Designing a minibinder against uridine kinase

A lone tyrosine sits among methionines, leucines and isoleucines on a helical patch of uridine kinase from Bacillota, the target of this 69-residue minibinder. All structures here are computed rather than measured, so read every effect on binding as a prediction.

Target sequence: MSDKVCIVGIAGGTASGKTTIVRKIKEKFGDDIVVINHDSYYKAHDDLSYEDRSRLNYDHPASFDTDLMIEDVRKLKAGQEIDMPVYDFTVHNRSDETVHVMPKKVIIIEGILVLESQALRDLMDVKVFVDTDADERLMRRIIRDMTERARSIESILTQYRDTVKPMHEQFIEPSKKYADIIIPRGGENTTGISILQEHLNLMMAD

Starting binder: GLFDFLSPDELKALIRVLVDYLKENPGSDSPATRSAIRALKRMQENHPDVFAAYLRDNDDFDFFAKILR

Predicted starting complex, target first:
């Protein structure tokens, strides 16, 4: 058993394949890993109507309660349990429920903007950026949102043009320069993922 | 229109993924299928040169005749 805690940041644009990479790491490390998703940390807006909350810019760094995430990650690193917030996208607000999370040897911090925050970067032992081409990410998002989230293509493209693409260019893409490891082609890059898995395995060895 | 912010290459890629979806779901009457057909009709009407470019690279003329009327 190692007392060392390894913190891995995984960023990348919408539909870049971050979830597939996280899943493969979880498959290798099992119960030694926990995933902390930045999307759980959206700020609560109890003072806004549903309509106003549905129009918020969910791709801007200011929309996240990143300070709370930093506090929670520091607790996990110190061996303390946390109650992680839950964000309910059906009502576009923070849920009354939380998820109890136990400290683990590997903490994955996943989200589109986790490398944008210097305070989060300062906690990370490994910084990963999943670099899938913008046209591929857009096509993946269209099919996913159309088939799995009951959205019209018009709604998807309107949000992409007005919010997703500008925020990606302004905040997400520039954060790639902080990455220790850039994984192109997302979840299809089995060799790149294997290299990351083996590096983490070495870092965790006694 | 809405599709005008996309490059010709992006529009061709969008046509490709929507056609692939429809071919994988023949006869479906789902909201996703209707949205895909609606988007293809809108792109055919507003970006006919991109459709022509797509058809030069893909043998889908009969498919479009069937689904787009």
């Amino acid at each position: 058993m190692s007392d060392k805690v390894c913190i891995v940041g995984i960023a990348g644009g919408t539909a870049s394949g971050k979830t597939t990479i996280v899943r493969k790491i979880k498959e290798k490390f099992g119960d030694d890993i926990v995933v902390i998703n930045h999307d759980s940390y959206y700020k609560a807006h109890d003072d806004l109507s549903y309509e106003d909350r549905s129009r918020l810019n969910y791709d801007h760094p200011a929309s996240f309660d990143t300070d709370l995430m930093i506090e929670d990650v520091r607790k996990l690193k110190a061996g303390q349990e946390i109650d992680m917030p839950v964000y309910d996208f059906t009502v576009h607000n923070r849920s009354d429920e939380t998820v109890h999370v136990m400290p683990k040897k590997v903490i994955i911090i996943e989200g589109i903007l986790v490398l944008e925050s210097q305070a989060l970067r300062d906690l990370m032992d490994v910084k990963v950026f999943v670099d899938t081409d913008a046209d591929e990410r857009l096509m993946r998002r269209i099919i996913r949102d159309m088939t799995e989230r009951a959205r019209s293509i018009e709604s998807i493209l309107t949000q992409y043009r007005d919010t997703v693409k500008p925020m990606h260019e302004q905040f997400i893409e520039p954060s790639k320069k902080y990455a220790d490891i850039i994984i192109p082609r997302g979840g299809e890059n089995t060799t790149g993922i294997s290299i990351l898995q083996e590096h983490l395995n070495l870092m965790m060895a006694d | 229109g809405l599709f005008d912010f996309l490059s010709p290459d992006e529009l061709k890629a969008l046509i490709r993924v929507l056609v692939d979806y429809l071919k994988e779901n023949p006869g479906s009457d789902s909201p996703a299928t209707r949205s895909a057909i609606r988007a293809l009709k809108r792109m055919q009407e507003n970006h006919p040169d991109v459709f022509a470019a797509y058809l030069r690279d893909n043998d889908d003329f009969d498919f479009f005749a069937k689904i787009l009327r």

Residues numbered up to 69 belong to the binder, and higher numbers to the target. Each mutant is compared with the template, the best design so far, which is initially the starting binder.

1. Is the combination F5K, L14W, V17L and A36F neutral as far as binding goes? No, it is predicted to be very detrimental. In the template, loop residue Phe5 lies against the target's Leu157, Tyr160 and Arg161, while Leu14 and Val17 in helix 1 cover Met139, Ile142 and Ile143. The mutant has no reliable placement, perhaps because lysine replaces a useful ring and the larger side chains crowd the interface.

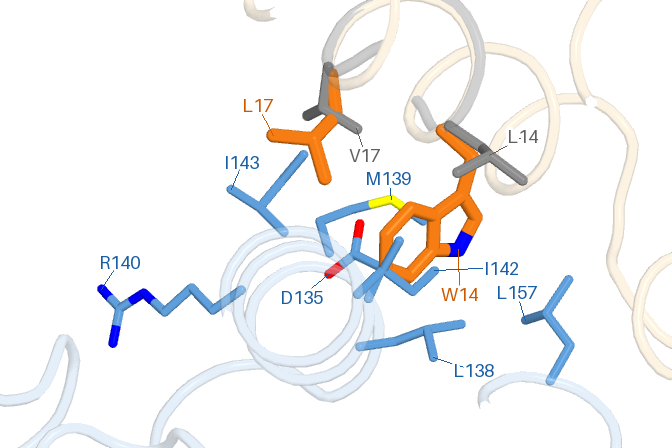
L14W and V17L overlaid on the template's pose near the target's Met139, Ile142 and Ile143, with old side chains gray, new ones orange and target residues blue. In every panel, a dashed line is a polar contact in that particular model; the text follows the consensus of the predictions, so the two can differ.

2. Are F3I, F5G, L6F and R38A likely to help or hurt the interaction? They are predicted to hurt it badly. The template's Phe3 and Phe5 both rest on the target's Leu157, and Arg38 in helix 2 forms a salt bridge with Glu154. No convincing complex emerges. Glycine removes a side chain and adds flexibility, which may undo the loop's fit.

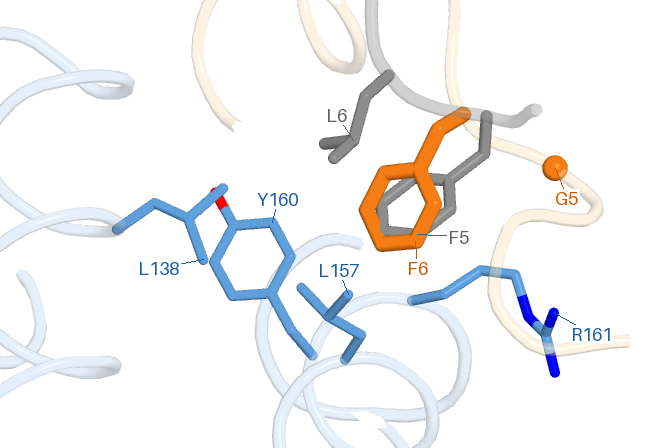
L6F and F5G beside the target's Leu138, Leu157, Tyr160 and Arg161.

3. How do L2F, R38S, A39T and R42M rate as a modification? Neutral, by prediction, and the template stays. Phe2 keeps leucine's contacts with the target's Glu154 and Leu157, and Thr39 meets Ile153 as alanine does. Ser38 and Met42 make no lasting contact, so the salt bridge to Glu154 appears dispensable in this combination.

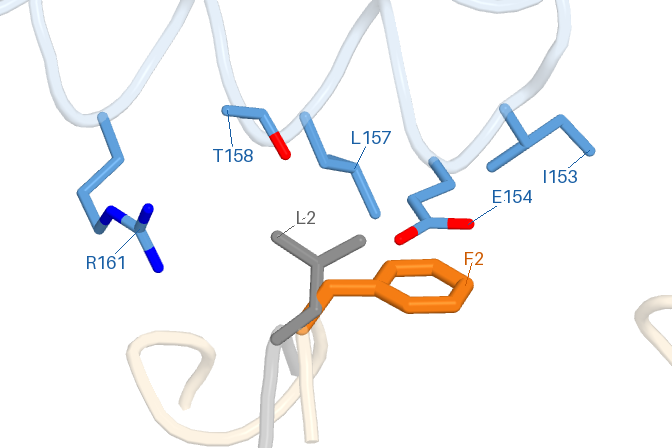
L2F near the target's Glu154 and Leu157.

4. How would binding shift if the binder took on L2R, F3I, A39G and R42H? It would be expected to weaken sharply. The mutant cannot be placed with confidence. Arginine puts a charge where Leu2 meets the target's Leu157, and glycine removes the methyl group facing Ile153 and may loosen helix 2. Either could contribute.

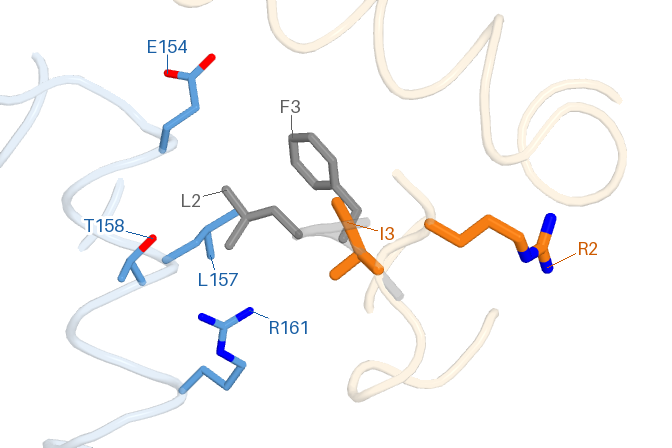
L2R and F3I overlaid on the template's pose by the target's Glu154 and Leu157.

5. What happens to binding with F5L, A13K, Y21K and S35Y? Predicted binding decreases. Leu5 keeps the target's Leu157 and Arg161 but misses Tyr160, and Lys21 in helix 1 keeps Thr147 but misses Met146. Lys13 still meets Met139. Tyr35 trades serine's hydrogen bond to the Ile153 backbone for contact with Ala150, Arg151 and Ser152. The two lost rings and the lost bond plausibly outweigh the added contacts.

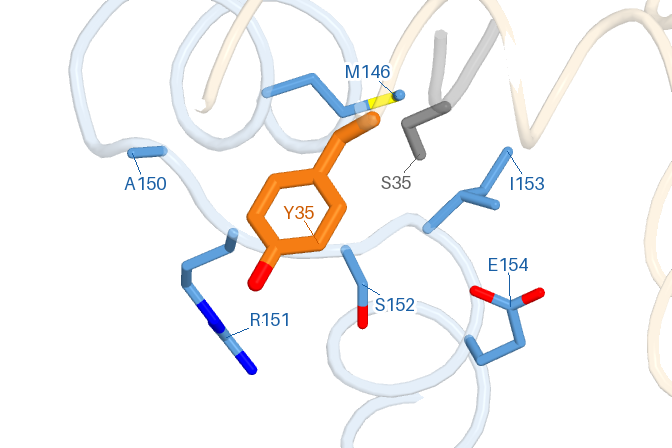
S35Y alongside the target's Ala150, Arg151, Ser152 and Ile153.

6. Do F3I, A13V, A32M and R42K amount to a neutral change? No, the modelled effect is strongly detrimental. The template's Phe3, Ala13 and Ala32 touch the target's Leu157, Met139 and Met146 respectively, but the mutant finds no dependable position. Mutants 2 and 4 share both F3I and this result, which casts suspicion on a branched side chain there without isolating it.

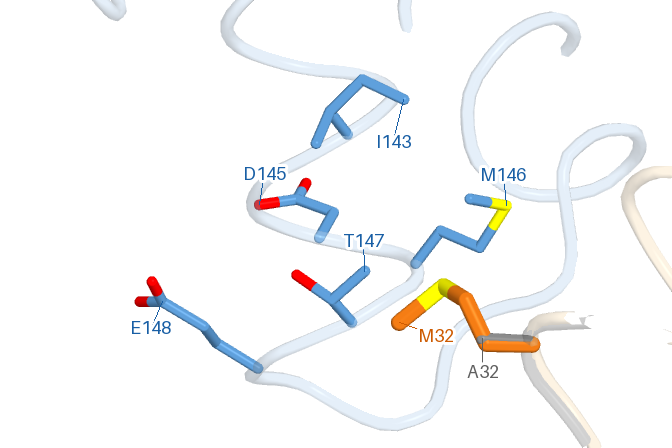
A32M overlaid on the template's pose near the target's Met146 and Thr147.

7. Could you tell me whether Y21H, A32R, S35D and R42M help or hurt? They hurt, according to the prediction. Arg32 adds a hydrogen bond to the target's Met146 backbone, and Asp35 retains the one to Ile153. However, His21 only grazes Met146 and leaves Thr147, while Ala13 and Leu14 lose Met139. A looser seat for helix 1 may be the cost.

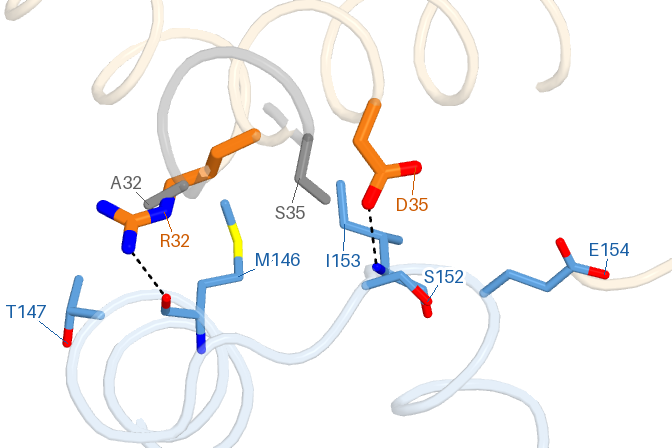
S35D and A32R with the target's Met146, Thr147, Ser152 and Ile153.

8. How would you rate L2F, Y21Q, A32R and R38S? Very harmful to computed binding. Arg32 again bonds to the target's Met146 backbone, but Gln21 hardly reaches that residue, helix 1 loses contacts with Met139 and Ile142, and positions 2 and 38 both release Glu154. Since mutant 3 tolerates L2F and R38S, the replacements at 21 and 32 are the likelier culprits.

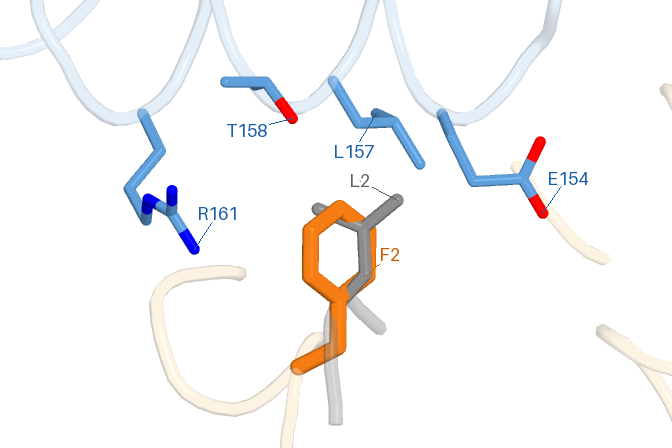
L2F beside the target's Glu154, Leu157 and Thr158.

9. How would binding shift with L2F, L14P, L18F and A32V? It is predicted to weaken greatly, with no trustworthy bound arrangement. In the template, Leu14 covers the target's Met139 and Ile142, and Leu18 spans Met146 and Ile153. Proline at 14 may distort helix 1, and phenylalanine at 18 may be too bulky.

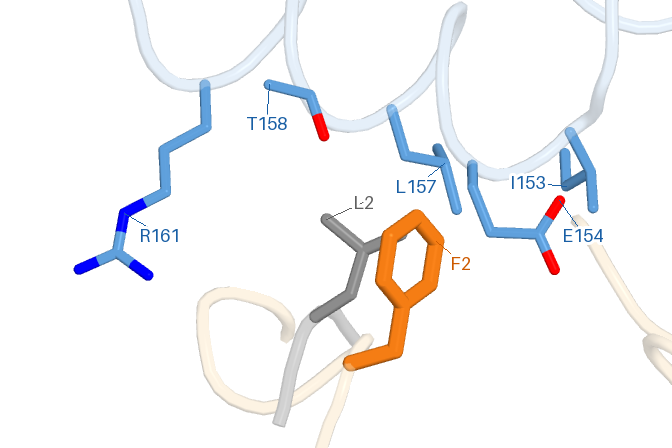
L2F with the target's Ile153, Glu154 and Leu157.

10. What happens to binding if L2F, S35D, A36S and H47M go in? Predicted binding increases, and this mutant becomes the template. Asp35 keeps the hydrogen bond to the target's Ile153 backbone and also nestles against Ser152 and Ile153. A carboxylate generally suits such a helix start, where backbone NH groups are exposed. Phe2 keeps leucine's partners, Ser36 remains marginal, and Met47 has no lasting contact. Elsewhere, the Phe5 backbone bonds to Lys165 and Leu6 reaches Tyr160, although Leu14 loses Met139 and Ile142, and Asp9 approaches the like-charged Asp135. No single replacement can claim the gain.

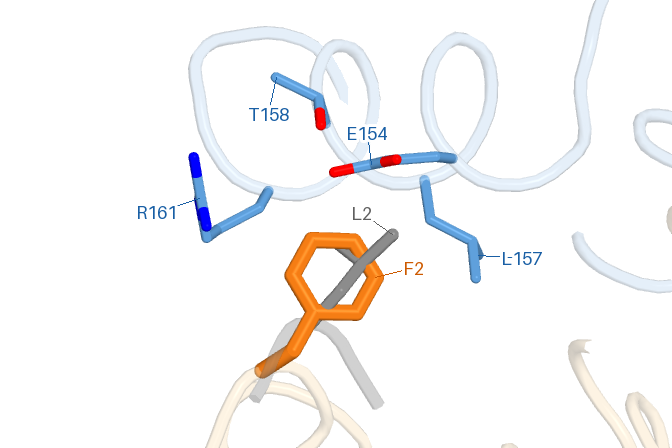
L2F next to the target's Glu154, Leu157 and Arg161.

11. Is the set F2V, L6A, D35E and A39V neutral for binding? No, it is computed to be highly detrimental. Val2, Glu35 and Val39 retain their predecessors' partners, and the first two even add some. But Ala6 falls short of the target's Tyr160, and Phe5 loses both Leu157 and its bond to Lys165. The loop's fit seems to matter more than the added contacts.

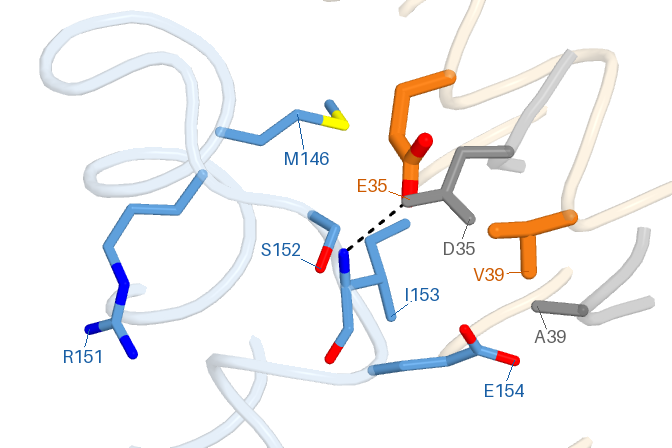
D35E and A39V near the target's Met146, Ser152 and Ile153.

12. Are D9A, L18P, A39T and F64V likely to help or hurt? Neither: the predicted interaction stays about the same, and the template is kept. Ala9 touches the target's Asp135 without charge repulsion, Thr39 stays on Ile153, and Val64 makes no steady contact. Pro18 gives up Ile153, and Phe3 loses Leu157. Relief of repulsion might offset these losses, but the contacts do not explain why a helical proline is tolerated.

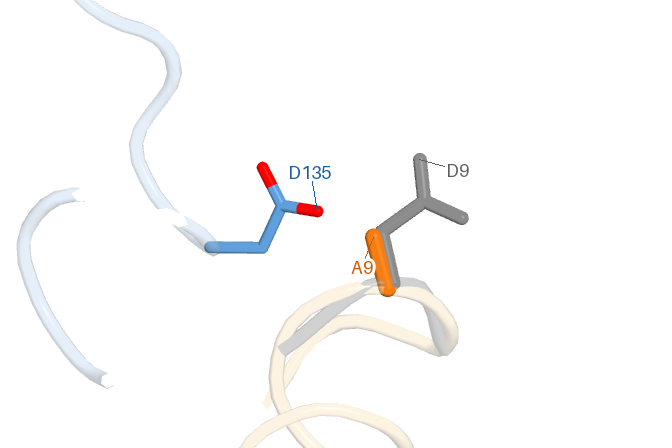
D9A beside the target's Asp135.

13. How do F2L, D9S, M43L and M47Y rate? Harmful, in the prediction. Leu2 meets the same target residues as Phe2, Ser9 only brushes Asp135, and positions 43 and 47 stay off the interface. Glu10 stops leaning on Tyr160, and Ala39 on Ile153. These indirect losses may matter, though their cause is unclear.

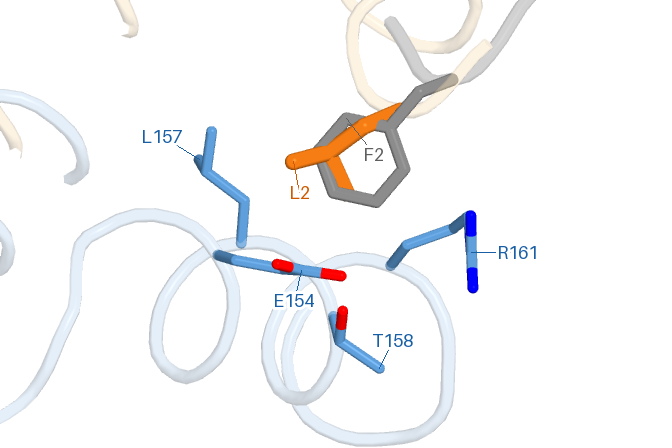
F2L by the target's Glu154 and Leu157.

14. How would binding shift if the binder took on F5M, R16F, L18F and D35N? It would be expected to weaken severely, and no credible complex results. The replacements remove the ring facing the target's Tyr160 and the charge beside Ser152, while putting rigid rings by Met139 and Ile153. L18F also appears in mutant 9, consistent with crowding there.

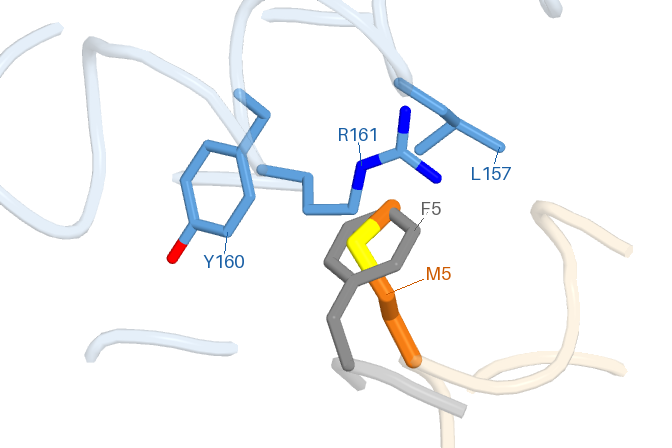
F5M with the target's Leu157, Tyr160 and Arg161.

15. What happens to binding with A13P, R16Y, L18Y and A39W? Modelled binding drops steeply, leaving the binder's position uncertain. The template's Leu18 and Ala39 both contact the target's Ile153, so two large rings probably compete for little room. Proline may also disturb helix 1 where Ala13 and Arg16 meet Met139.

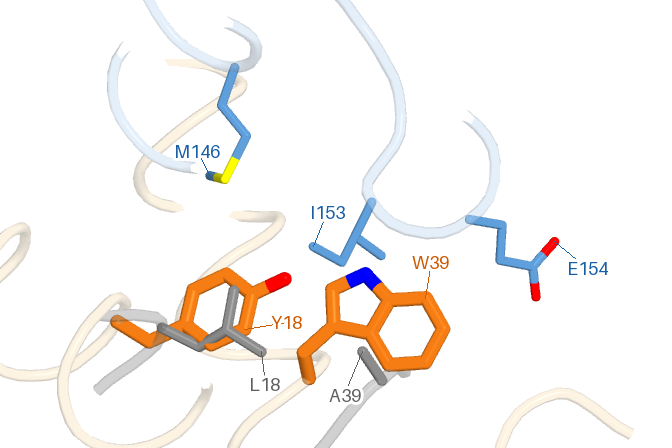
L18Y and A39W near the target's Met146, Ile153 and Glu154.

16. Are P8R, A32M, A39T and N46D neutral as far as binding goes? No, they are predicted to be beneficial, and all pass into the new template. Met32 and Thr39 keep the alanines' partners, the target's Met146 and Ile153, and may fill the space better. Arg8 and Asp46 make no persistent contact, and Tyr21 loses Thr147. The contacts alone do not account for the gain.

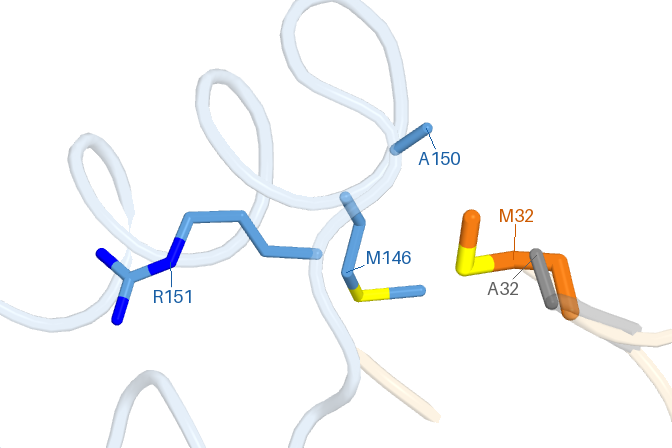
A32M beside the target's Met146, Ala150 and Arg151.

17. Could you tell me whether F5Y, D9Y, V17F and T39D help or hurt? They are expected to hurt a great deal, with no well-defined docking. The template's Val17 fits among the target's Met139, Ile142 and Ile143, where phenylalanine may be too large. Asp39 brings a charge to the nonpolar side chain of Ile153, and the tyrosines add bulk near Tyr160 and Asp135.

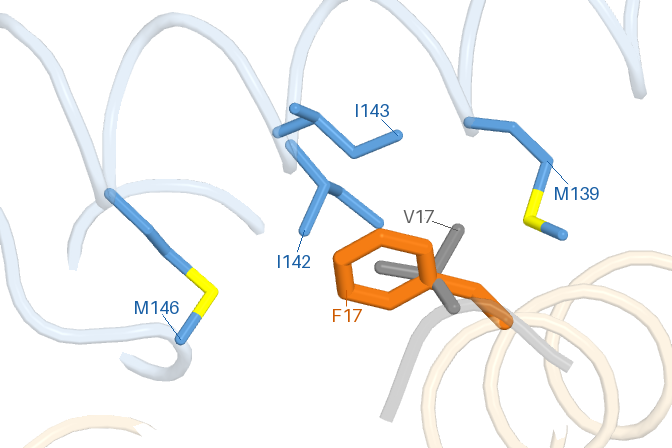
V17F among the target's Met139, Ile142, Ile143 and Met146.

18. How would you rate M32I, S36A, R42E and E45R? Neutral, as computed, so the template stands. Ile32 rests on the target's Met146 as methionine does, suggesting that either nonpolar side chain serves. Ala36 scarcely reaches Ile153, and the reversed charges at 42 and 45 have no steady target partner. Tyr21 gains Ile143 and Thr147 without evident benefit.

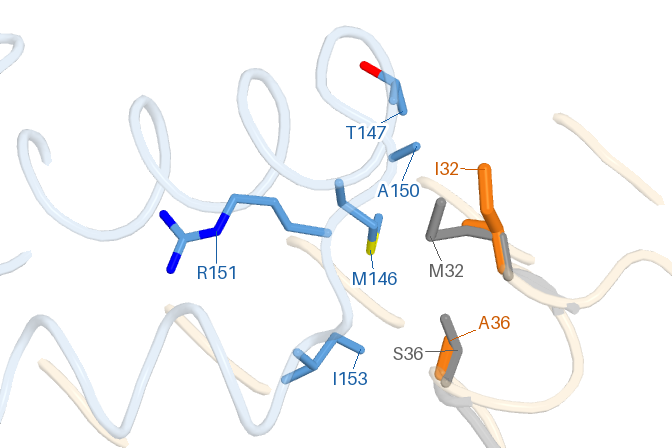
M32I and S36A near the target's Met146 and Ile153.

The best design overall is mutant 16, with a confidently modelled interface and far better predicted binding than the start. It carries L2F, S35D, A36S and H47M from mutant 10, plus P8R, A32M, A39T and N46D.

Final binder: GFFDFLSRDELKALIRVLVDYLKENPGSDSPMTRDSIRTLKRMQEDMPDVFAAYLRDNDDFDFFAKILR

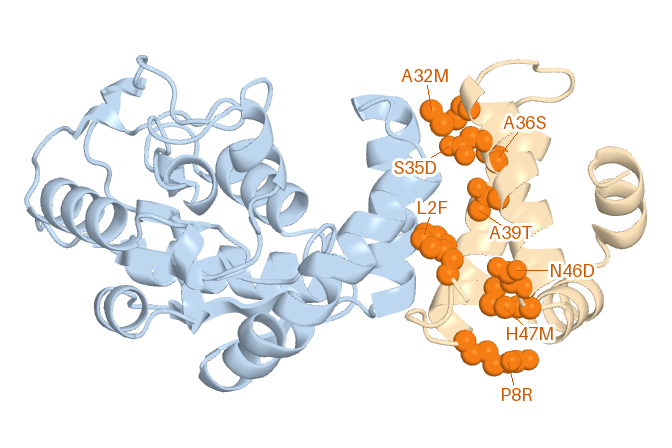
The final complex, with the target pale blue, the binder pale orange and side chains that differ from the start as orange spheres.

What does this target want from a binder? The predictions favor close nonpolar packing in three regions, although grouped replacements make each preference an inference. In the binder's opening loop, they favor phenylalanines at 2, 3 and 5 around the target's Leu157, with Phe5 and Leu6 on Tyr160. In helix 1, they favor a small Ala13, aliphatic Val17 and Leu18 across Met139, Ile142, Ile143 and Ile153, and Tyr21 on Met146. Glu10, never replaced, adds a hydrogen bond to Tyr160 and a salt bridge to Lys165. In helix 2, they favor methionine or isoleucine at 32 against Met146, aspartate at 35 bonding to the Ile153 backbone, and a compact, uncharged residue such as threonine at 39. The Arg38 salt bridge looks optional.

The predictions argue against isoleucine at 3, replacing Phe5, Leu6, Leu14 or Tyr21, and putting large rings at 17, 18, 36 or 39.